Target, a predicted phage recombinase of the RecA/RadA family from Alphaproteobacteria: MKNYVQPGEHLTLTMAAAVVSGQLVRVGSIVGVAQGNAAEGEDVVLVRRGVFDLPKTAAQAWTAGAKVYLTTEGDLTTTASGNTLIGVAVEAAANPSAIGRVLLDGAIR

Starting antibody Fv (each chain numbered sequentially, with H: for heavy, L: for light and no prefix for target residues): VH: QVQLQESGPGLVKPSQTLSLTCSFSGFSLDSLGVRIGWIRQPSGKGLEWLAHIKSKGSTEYNPSLKSRLTISKDTSKNQVSLKITSVTAADTAVYFCARDLLAGEFEFSWGQGTLVTVSS VL: DIQMTQSTSSLSASVGDRVTITCRASQSISNYLNWYQQKPGKAVKLLIYWASRLSSGVPSRFSGSGSGTDYTLTISSLQQEDFATYFCQQFQSYPFTFGQGTKLEIK

Predicted complex (target, then binder):
Amino acid sequence: MKNYVQPGEHLTLTMAAAVVSGQLVRVGSIVGVAQGNAAEGEDVVLVRRGVFDLPKTAAQAWTAGAKVYLTTEGDLTTTASGNTLIGVAVEAAANPSAIGRVLLDGAIR
Amino acid sequence: QVQLQESGPGLVKPSQTLSLTCSFSGFSLDSLGVRIGWIRQPSGKGLEWLAHIKSKGSTEYNPSLKSRLTISKDTSKNQVSLKITSVTAADTAVYFCARDLLAGEFEFSWGQGTLVTVSS
Amino acid sequence: DIQMTQSTSSLSASVGDRVTITCRASQSISNYLNWYQQKPGKAVKLLIYWASRLSSGVPSRFSGSGSGTDYTLTISSLQQEDFATYFCQQFQSYPFTFGQGTKLEIK
Repeated sequence: MKNYVQPGEHLTLTMAAAVVSGQLVRVGSIVGVAQGNAAEGEDVVLVRRGVFDLPKTAAQAWTAGAKVYLTTEGDLTTTASGNTLIGVAVEAAANPSAIGRVLLDGAIR
Repeated sequence: QVQLQESGPGLVKPSQTLSLTCSFSGFSLDSLGVRIGWIRQPSGKGLEWLAHIKSKGSTEYNPSLKSRLTISKDTSKNQVSLKITSVTAADTAVYFCARDLLAGEFEFSWGQGTLVTVSS
Repeated sequence: DIQMTQSTSSLSASVGDRVTITCRASQSISNYLNWYQQKPGKAVKLLIYWASRLSSGVPSRFSGSGSGTDYTLTISSLQQEDFATYFCQQFQSYPFTFGQGTKLEIK
């Protein structure tokens, strides 16, 4: 294949604002976790797939396998309306709790 | 480089409203998952988390103080403010603002703190 | 609220000693715990996050361990600059809560 460039699980993109390693980042419809620190205008690798511990809506219990959506503020929720599906919960999370364990599937929605 | 700096009145009389401002640089509050909050430490005592505010203005407050706390932001000035109403001597403390990410290399980045004394 | 207890408020030690500071949660916090160092007039410094992960730029003599309700910060060979107050903090649920602190003093 002459047009194959890379696997795409990791993408190097230029940051519109400073980010730190482990931060969830959205670039248009691309959602990923920053693999390192970057200043505004610098490149960073975004990891699009994998299991991550990420901020969640506090007053919400999760069950393993529940669909997980990204809110505009970066908290993860099982509430679909107004939010973007990004993966699934890999284990239960309490109500209340601040962190949930999520498998990011790397799909564009 | 991430920097946060608190400013406040130093001295406040009982029953008045305490107002604090956090000025920050080196990051954007508009980034996903970024939060700025307030923590206080009475002299010789432990730390107490008070509140935080997120990029679109949603908030979390310590329930024990929620009725007296208001946190707000001014993104154009890179500032976050905290107000505590009806203060008493129990509100005398060093007040810190902090950035809280809870993801990745998960850090609270703290300001230097500002002392507020409640005294008549 | 999840209460965090550091049973020792003050601890005396000498340079070169191995020091252990403990922290207990009132319920399981699933390793959602940070350790901080505080010196007078200095910003609070993150040492350990997620119970056992060393923060960038922190010397390897610092380590964290524990699970469930019981967590430990260890300094393997105490240095002069390590005399400070150490706090644990849980971030499993709101409100986030801190231990009372353990002051490490020169013996």

All structures and outcomes here are computed: a prediction, not an assay, settles each comparison.

## Step 1: Heavy-chain tyrosines

Problem: True or false: tyrosines in place of H:Leu32, H:Ser58 and H:Arg99 would cost the starting design some predicted binding.

Solution: True, predicted binding is lost, and the start remains the incumbent. H:Tyr32 hydrogen bonds to the Gly74 backbone but abandons leucine's nonpolar contacts with Leu24 and Val25. H:Tyr58 still bonds to Glu73, while H:Tyr99 finds no lasting partner. The backbone bond between H:Gly33 and Glu73 also disappears. No single substitution can be blamed.

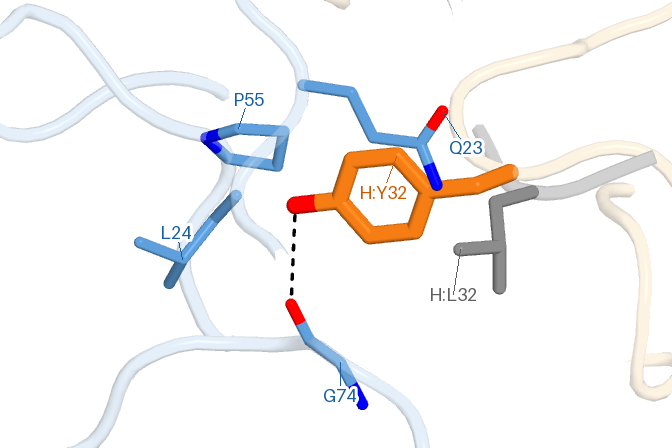
Tyrosine (orange) in place of H:Leu32 (gray, overlaid on the new pose), with target residues Gln23, Leu24, Pro55 and Gly74 in blue. Each close-up shows one of several predicted models, with close polar atoms joined by dashes; the description keeps to bonds found in a majority of the models.

## Step 2: Phenylalanine in CDR-H1

Problem: Should I expect phenylalanine in place of H:Leu32 to leave binding intact, or change it?

Solution: Expect a change for the better; this variant becomes the incumbent. The ring leaves Leu24, keeps Val25 and Gly74, and reaches Arg26, Leu70, Thr72 and Glu73. Its broad nonpolar face probably covers this patch more fully, outweighing a lost salt bridge between H:Arg35 and Asp75.

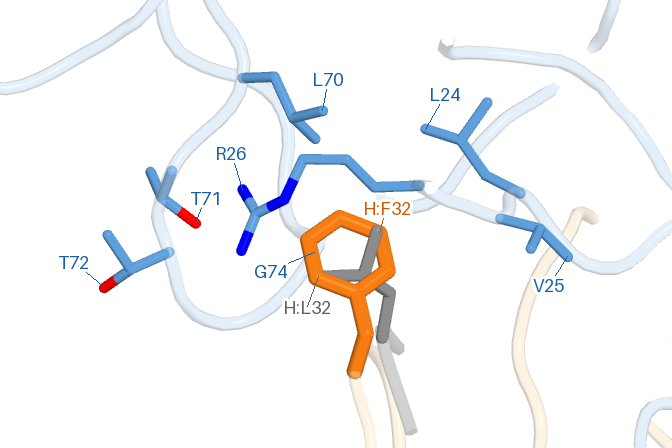
Phenylalanine in place of H:Leu32, with the target's Val25, Arg26, Leu70, Thr72 and Gly74.

## Step 3: H:34, H:59 and L:91

Problem: Would you keep or drop a variant with tyrosine in place of H:Val34, alanine in place of H:Thr59 and tyrosine in place of L:Phe91?

Solution: Drop it; predicted binding suffers badly. Of the original residues, only L:Phe91 steadily touches the target, at Ile99. The variant cannot be placed reliably, so contacts do not explain the loss.

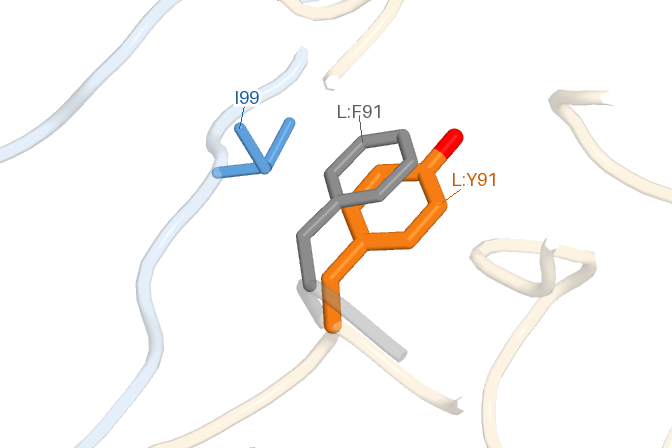
Tyrosine in place of L:Phe91, with the target's Ile99.

## Step 4: CDR-H2 and CDR-L3

Problem: Do glutamate in place of H:Lys56, alanine in place of H:Gly57 and tyrosine in place of L:Phe96 strengthen binding?

Solution: No, predicted binding gets much weaker, and the pose is uncertain. In the incumbent, the H:Lys56 and H:Gly57 backbones hydrogen bond to Glu73, and L:Phe96 rests against Ala98. A new acid may repel Glu73, or losing glycine may strain the loop.

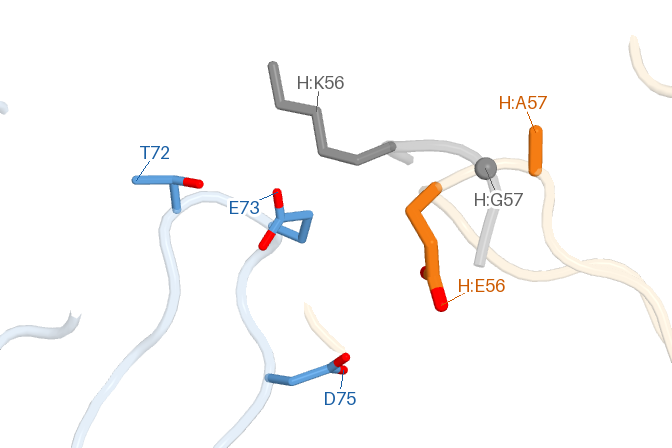
Glutamate in place of H:Lys56 and alanine in place of H:Gly57, with the target's Thr72, Glu73 and Asp75.

## Step 5: CDR-H2 and CDR-H3

Problem: Rank histidine in place of H:Lys54, valine in place of H:Glu60 and methionine in place of H:Leu102, together, against the incumbent: which binds more strongly?

Solution: The incumbent, by a wide predicted margin. Its H:Lys54 forms a salt bridge with Asp75, H:Glu60 grazes Ala58, and H:Leu102 lies against Pro55. Losing the charge pair is a plausible cause, but the variant yields no dependable structure to check.

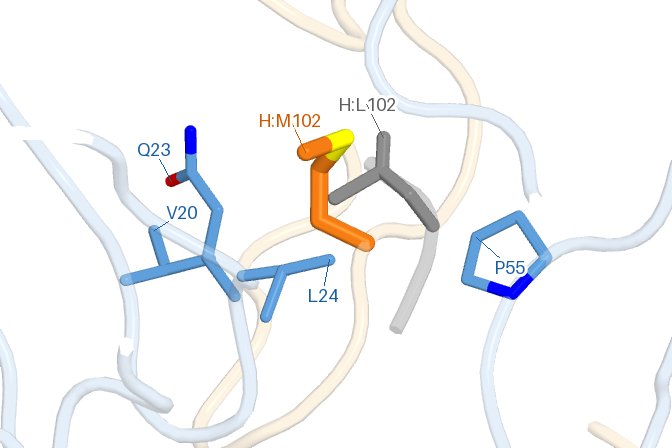
Methionine in place of H:Leu102, overlaid on the earlier pose, with the target's Val20, Gln23, Leu24 and Pro55.

## Step 6: Light-chain loops

Problem: True or false: arginine in place of L:Ser30, tyrosine in place of L:Phe91 and serine in place of L:Gln92 would cost some binding.

Solution: False; the variant gains predicted binding and becomes the incumbent. Where serine had no partner, L:Arg30 forms a salt bridge with Glu91, although the positive Arg101 is close. L:Tyr91 only brushes Ala98 and Ile99, and L:Ser92 preserves the backbone bond to Ala98. The new charge pair may help, but its share is not isolated.

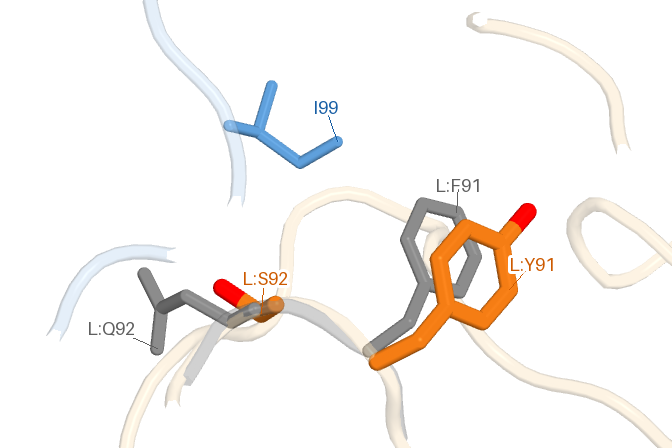
Serine in place of L:Gln92 and tyrosine in place of L:Phe91, with the target's Ile99.

## Step 7: H:34 alone

Problem: Should I expect tyrosine in place of H:Val34 to leave binding intact, or change it?

Solution: Expect a large change for the worse. The valine has no regular target contact, and the variant has no trustworthy pose. The effect may be indirect, with the bulky ring fitting poorly among its present binder neighbours. It could also account for step 3.

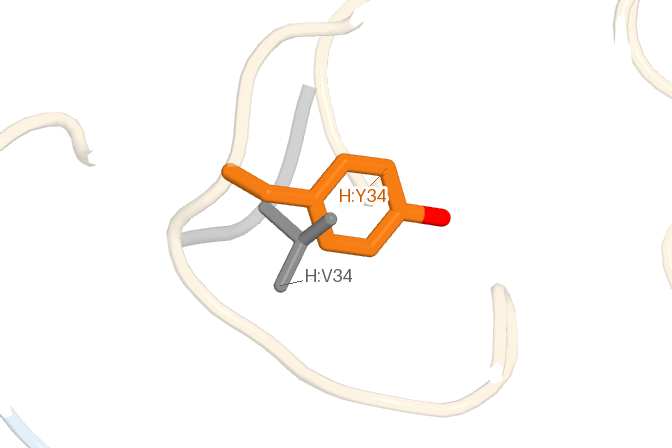
Tyrosine in place of H:Val34, overlaid on the earlier pose, with no target residue near enough to draw.

## Step 8: H:33, L:32 and L:94

Problem: Would you keep or drop a variant with glutamate in place of H:Gly33, histidine in place of L:Tyr32 and glutamate in place of L:Tyr94?

Solution: Drop it; modelled binding falls sharply, and no clear pose emerges. In the incumbent, H:Gly33 bonds backbone to backbone with Glu73, L:Tyr32 hydrogen bonds to Asp53 and touches Ile99, and L:Tyr94 covers Ala58 and Ala98. Removing aromatic surface and adding an acid beside Glu73 could both hurt.

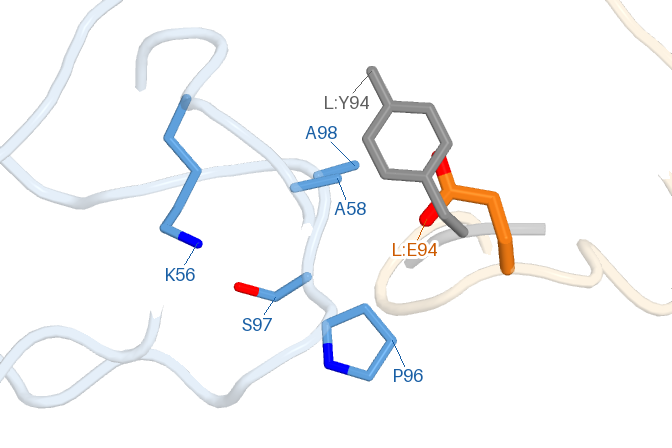
Glutamate in place of L:Tyr94, with the target's Lys56, Ala58, Pro96, Ser97 and Ala98.

## Step 9: Valine in CDR-H1

Problem: Does valine in place of H:Phe32 strengthen binding?

Solution: No, predicted binding gets far weaker. The ring's contacts with Leu70, Thr72, Glu73 and Gly74 give way to a hydrogen bond from the valine backbone to Gln23. Bonds from H:Gly33 and H:Ser58 to Glu73 also go. Valine is nonpolar but seems too short to span this patch.

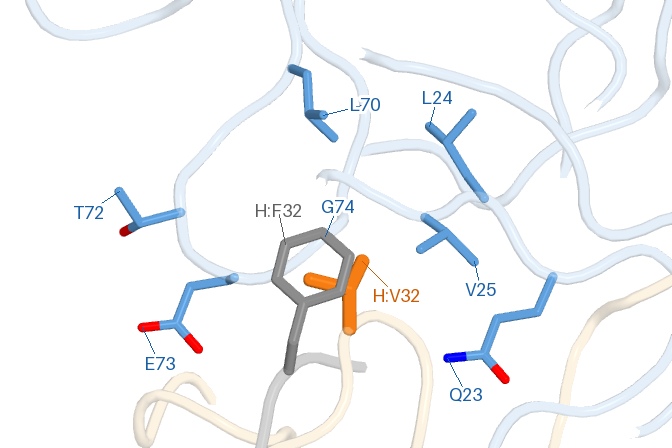
Valine in place of H:Phe32, with the target's Gln23, Leu70, Thr72, Glu73 and Gly74.

## Step 10: H:30 alone

Problem: Rank asparagine in place of H:Asp30 against the incumbent: which binds more strongly?

Solution: Neither; their predictions look equivalent, and the incumbent stays. Neither side chain holds a target contact, which probably explains why removing the charge matters little. H:Glu60 slips off Ala58 without evident cost.

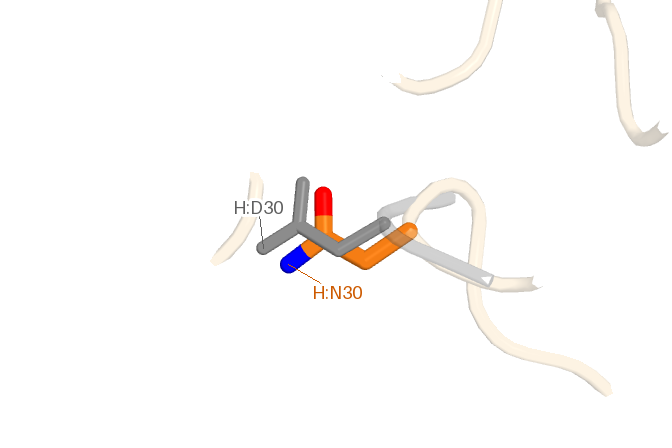
Asparagine in place of H:Asp30, with no target residue near enough to draw.

## Step 11: Histidine in CDR-H2

Problem: True or false: histidine in place of H:Lys54, by itself, would cost some binding.

Solution: True, much of the predicted binding is lost, and the binder's placement becomes unreliable. Lysine lies along Glu73 and pairs with Asp75. Histidine, shorter and mostly neutral, probably cannot do the same, and this substitution could suffice to explain step 5.

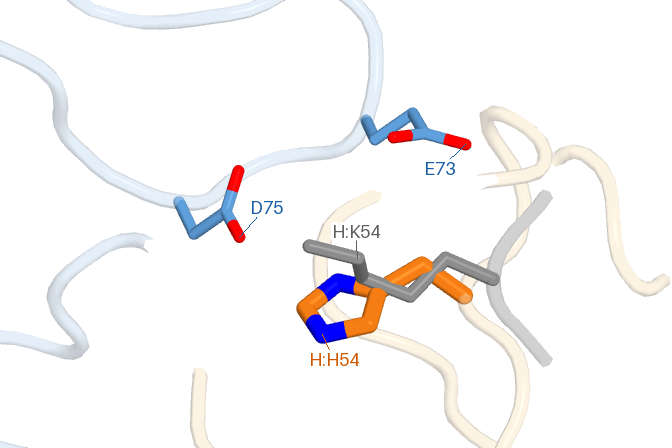
Histidine in place of H:Lys54, overlaid on the earlier pose, with the target's Glu73 and Asp75.

## Step 12: H:32, H:58 and CDR-L3

Problem: Should I expect asparagine in place of H:Phe32, alanine in place of H:Ser58, serine in place of L:Tyr91 and threonine in place of L:Ser93 to leave binding intact, or change it?

Solution: Expect it to be much worse. The binder shifts, and H:Asn32, like valine, trades the ring's contacts for a backbone bond to Gln23. H:Ala58 touches Glu73 without hydrogen bonding, and H:Gly33 and H:Lys56 lose their bonds to it too. L:Ser91 remains marginal, while L:Thr93 settles against Pro96. The disruption around Glu73 probably contributes.

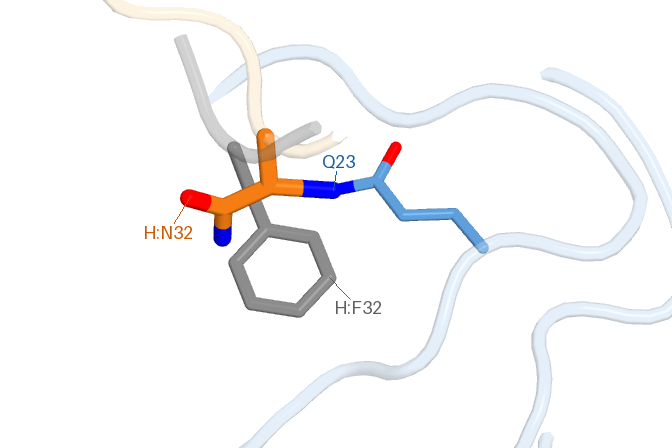
Asparagine in place of H:Phe32, with the old binder overlaid on the new pose beside the target's Gln23.

## Step 13: H:34, CDR-H3 and L:53

Problem: Would you keep or drop a variant with tyrosine in place of H:Val34, isoleucine in place of H:Asp100, glycine in place of H:Glu105 and asparagine in place of L:Arg53?

Solution: Keep it; predicted binding improves, making it the incumbent. H:Arg35 regains its salt bridge with Asp75, while L:Phe96 leaves Ala98. The new residues' own contacts explain little: H:Tyr34 skims Ala18, H:Gly105 skims Pro55 and Ile99, and the others have no steady partner. Since H:Tyr34 alone is very harmful in step 7, its companions may reshape the loops to accommodate it.

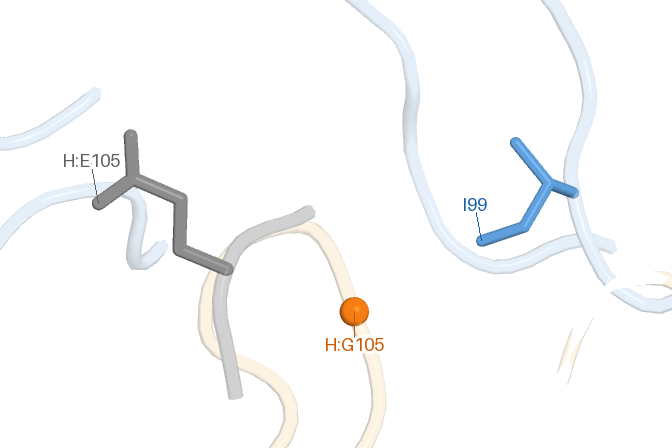
Glycine in place of H:Glu105, with the old binder overlaid on the new pose beside the target's Ile99.

## Step 14: Aspartate in CDR-H2

Problem: Does aspartate in place of H:Lys54 strengthen binding?

Solution: No, modelled binding gets weaker. The salt bridge to Asp75 goes, a negative charge sits beside Glu73, and the H:Lys56 and H:Gly57 backbones release Glu73. Together with step 11, this suggests a need for a long, positive side chain, though the contacts do not explain why histidine costs more in its earlier background.

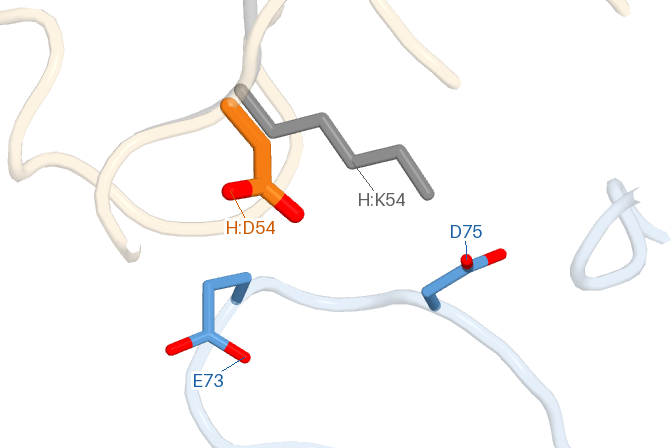
Aspartate in place of H:Lys54, with the target's Glu73 and Asp75.

## Step 15: H:56, H:60 and H:106

Problem: Rank leucine in place of H:Lys56, aspartate in place of H:Glu60 and leucine in place of H:Phe106, together, against the incumbent: which binds more strongly?

Solution: The incumbent is predicted to bind more strongly. H:Leu56 retains lysine's contacts, so the cost probably lies elsewhere. The shorter H:Asp60 loses the hydrogen bond to the Ala58 backbone, and H:Leu106 gives up the ring's contacts with Pro55, Ala98 and Ile99.

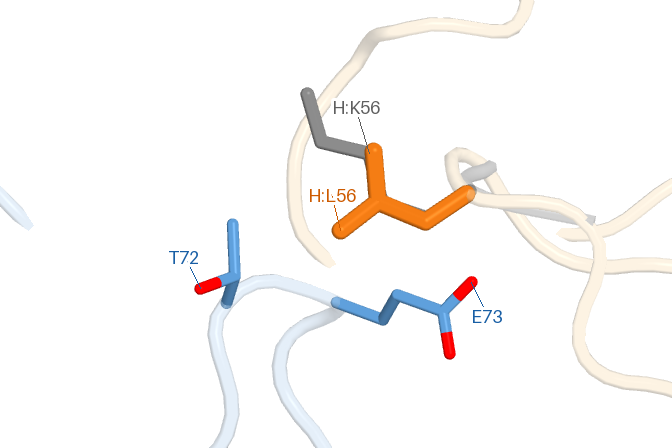
Leucine in place of H:Lys56, with the target's Thr72 and Glu73.

## Step 16: H:32, L:91 and L:92

Problem: True or false: methionine in place of H:Phe32, phenylalanine in place of L:Tyr91 and aspartate in place of L:Ser92 would cost some binding.

Solution: False; predicted binding stays about the same, and the incumbent is kept. Methionine, long and nonpolar, still reaches Leu70, Glu73 and Gly74. L:Phe91 meets Ile99 without needing a hydroxyl, and L:Asp92 keeps the backbone bond to Ala98. These preserved contacts probably explain the tie.

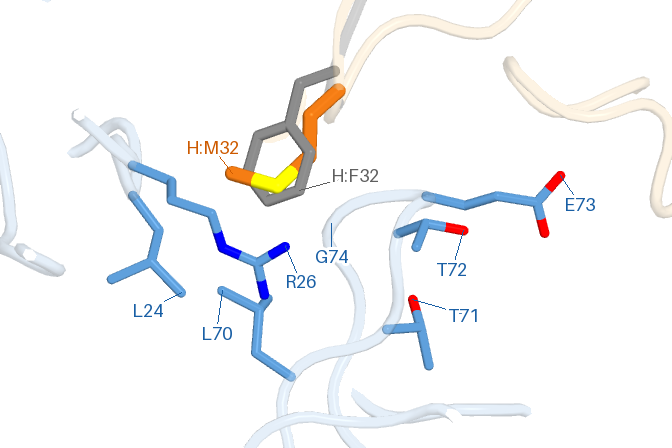
Methionine in place of H:Phe32, with the target's Arg26, Leu70, Thr72, Glu73 and Gly74.

## Step 17: The heavy-chain loops and L:30

Problem: Should I expect proline in place of H:Phe32, arginine in place of H:Lys56, tyrosine in place of H:Gly104 and threonine in place of L:Arg30 to leave binding intact, or change it?

Solution: Expect a steep decline. H:Pro32 touches only Glu73, neighbouring H:Gly33 loses its backbone bond, and L:Thr30 forfeits the Glu91 salt bridge. H:Tyr104 exchanges a backbone bond with Gly22 for a hydrogen bond to Ser21, while H:Arg56 behaves like lysine. Several losses may add up.

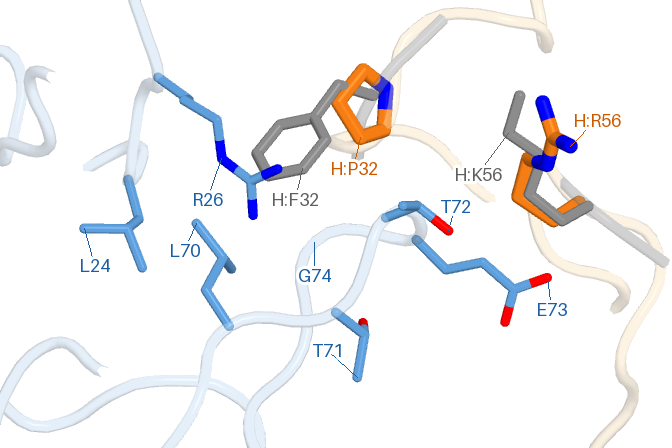
Proline in place of H:Phe32 and arginine in place of H:Lys56, with the target's Arg26, Leu70, Thr72, Glu73 and Gly74.

## Step 18: H:32, H:106 and L:30

Problem: Would you keep or drop a variant with methionines in place of H:Phe32 and H:Phe106, and serine in place of L:Arg30?

Solution: Drop it; predicted binding suffers. H:Met32 covers its patch well, as in step 16. The likelier causes are H:Met106, which loses hold of Pro55, Ala98 and Ile99, and L:Ser30, which cannot form the salt bridge with Glu91.

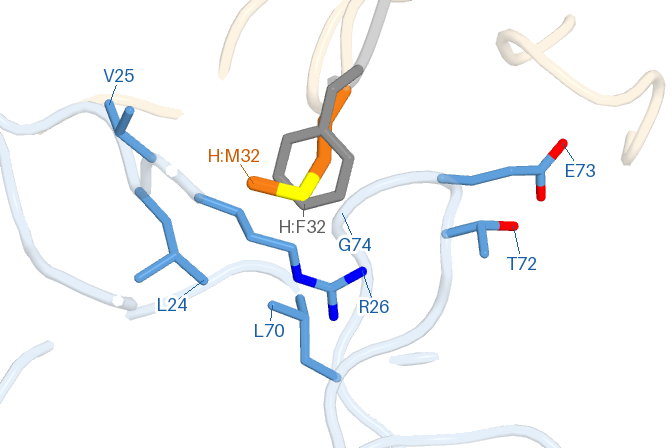
Methionine in place of H:Phe32, with the target's Leu24, Val25, Arg26, Leu70, Glu73 and Gly74.

## What the predictions favor

The best design comes from step 13 and is predicted to bind far better than the start: VH: QVQLQESGPGLVKPSQTLSLTCSFSGFSLDSFGYRIGWIRQPSGKGLEWLAHIKSKGSTEYNPSLKSRLTISKDTSKNQVSLKITSVTAADTAVYFCARILLAGGFEFSWGQGTLVTVSS VL: DIQMTQSTSSLSASVGDRVTITCRASQSIRNYLNWYQQKPGKAVKLLIYWASNLSSGVPSRFSGSGSGTDYTLTISSLQQEDFATYFCQQYSSYPFTFGQGTKLEIK

It carries forward H:Phe32, H:Tyr34, H:Ile100, H:Gly105, L:Arg30, L:Asn53, L:Tyr91 and L:Ser92.

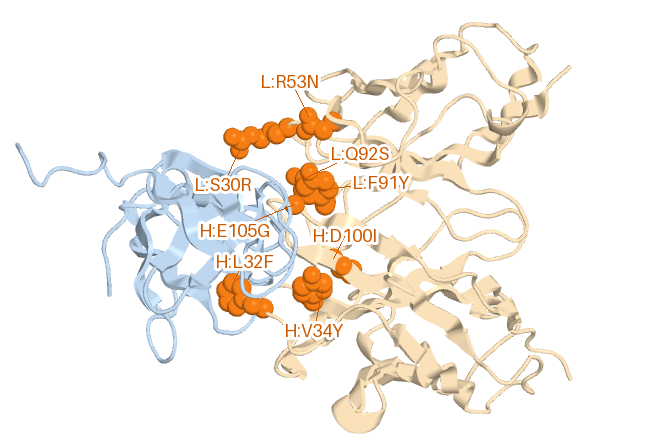
The whole final complex, with the target pale blue, the binder pale orange and side chains that differ from the start as orange spheres.

The clearest preferences lie around the target's stretch from Leu70 to Asp75. The predictions favor a large nonpolar side chain at H:32, either phenylalanine or apparently methionine, and lysine at H:54 to pair with Asp75. Around them, H:Gly33 and the loop from H:Lys56 to H:Ser58 hydrogen bond to Glu73, largely through backbone, and H:Arg35 adds positive charge at Asp75.

Evidence elsewhere comes from combined substitutions and is less certain. It favors aromatic rings at H:106, L:32, L:91 and L:94 over the nonpolar surface of Pro55, Ala58, Ala98 and Ile99, and arginine at L:30 opposite Glu91. L:92 bonds through its backbone and accepts several side chains.

The predictions argue against short side chains at H:32, histidine or aspartate at H:54, and new acids beside Glu73. They also argue against tyrosine at H:34 by itself: it appears in an improved design only alongside H:Ile100, H:Gly105 and L:Asn53.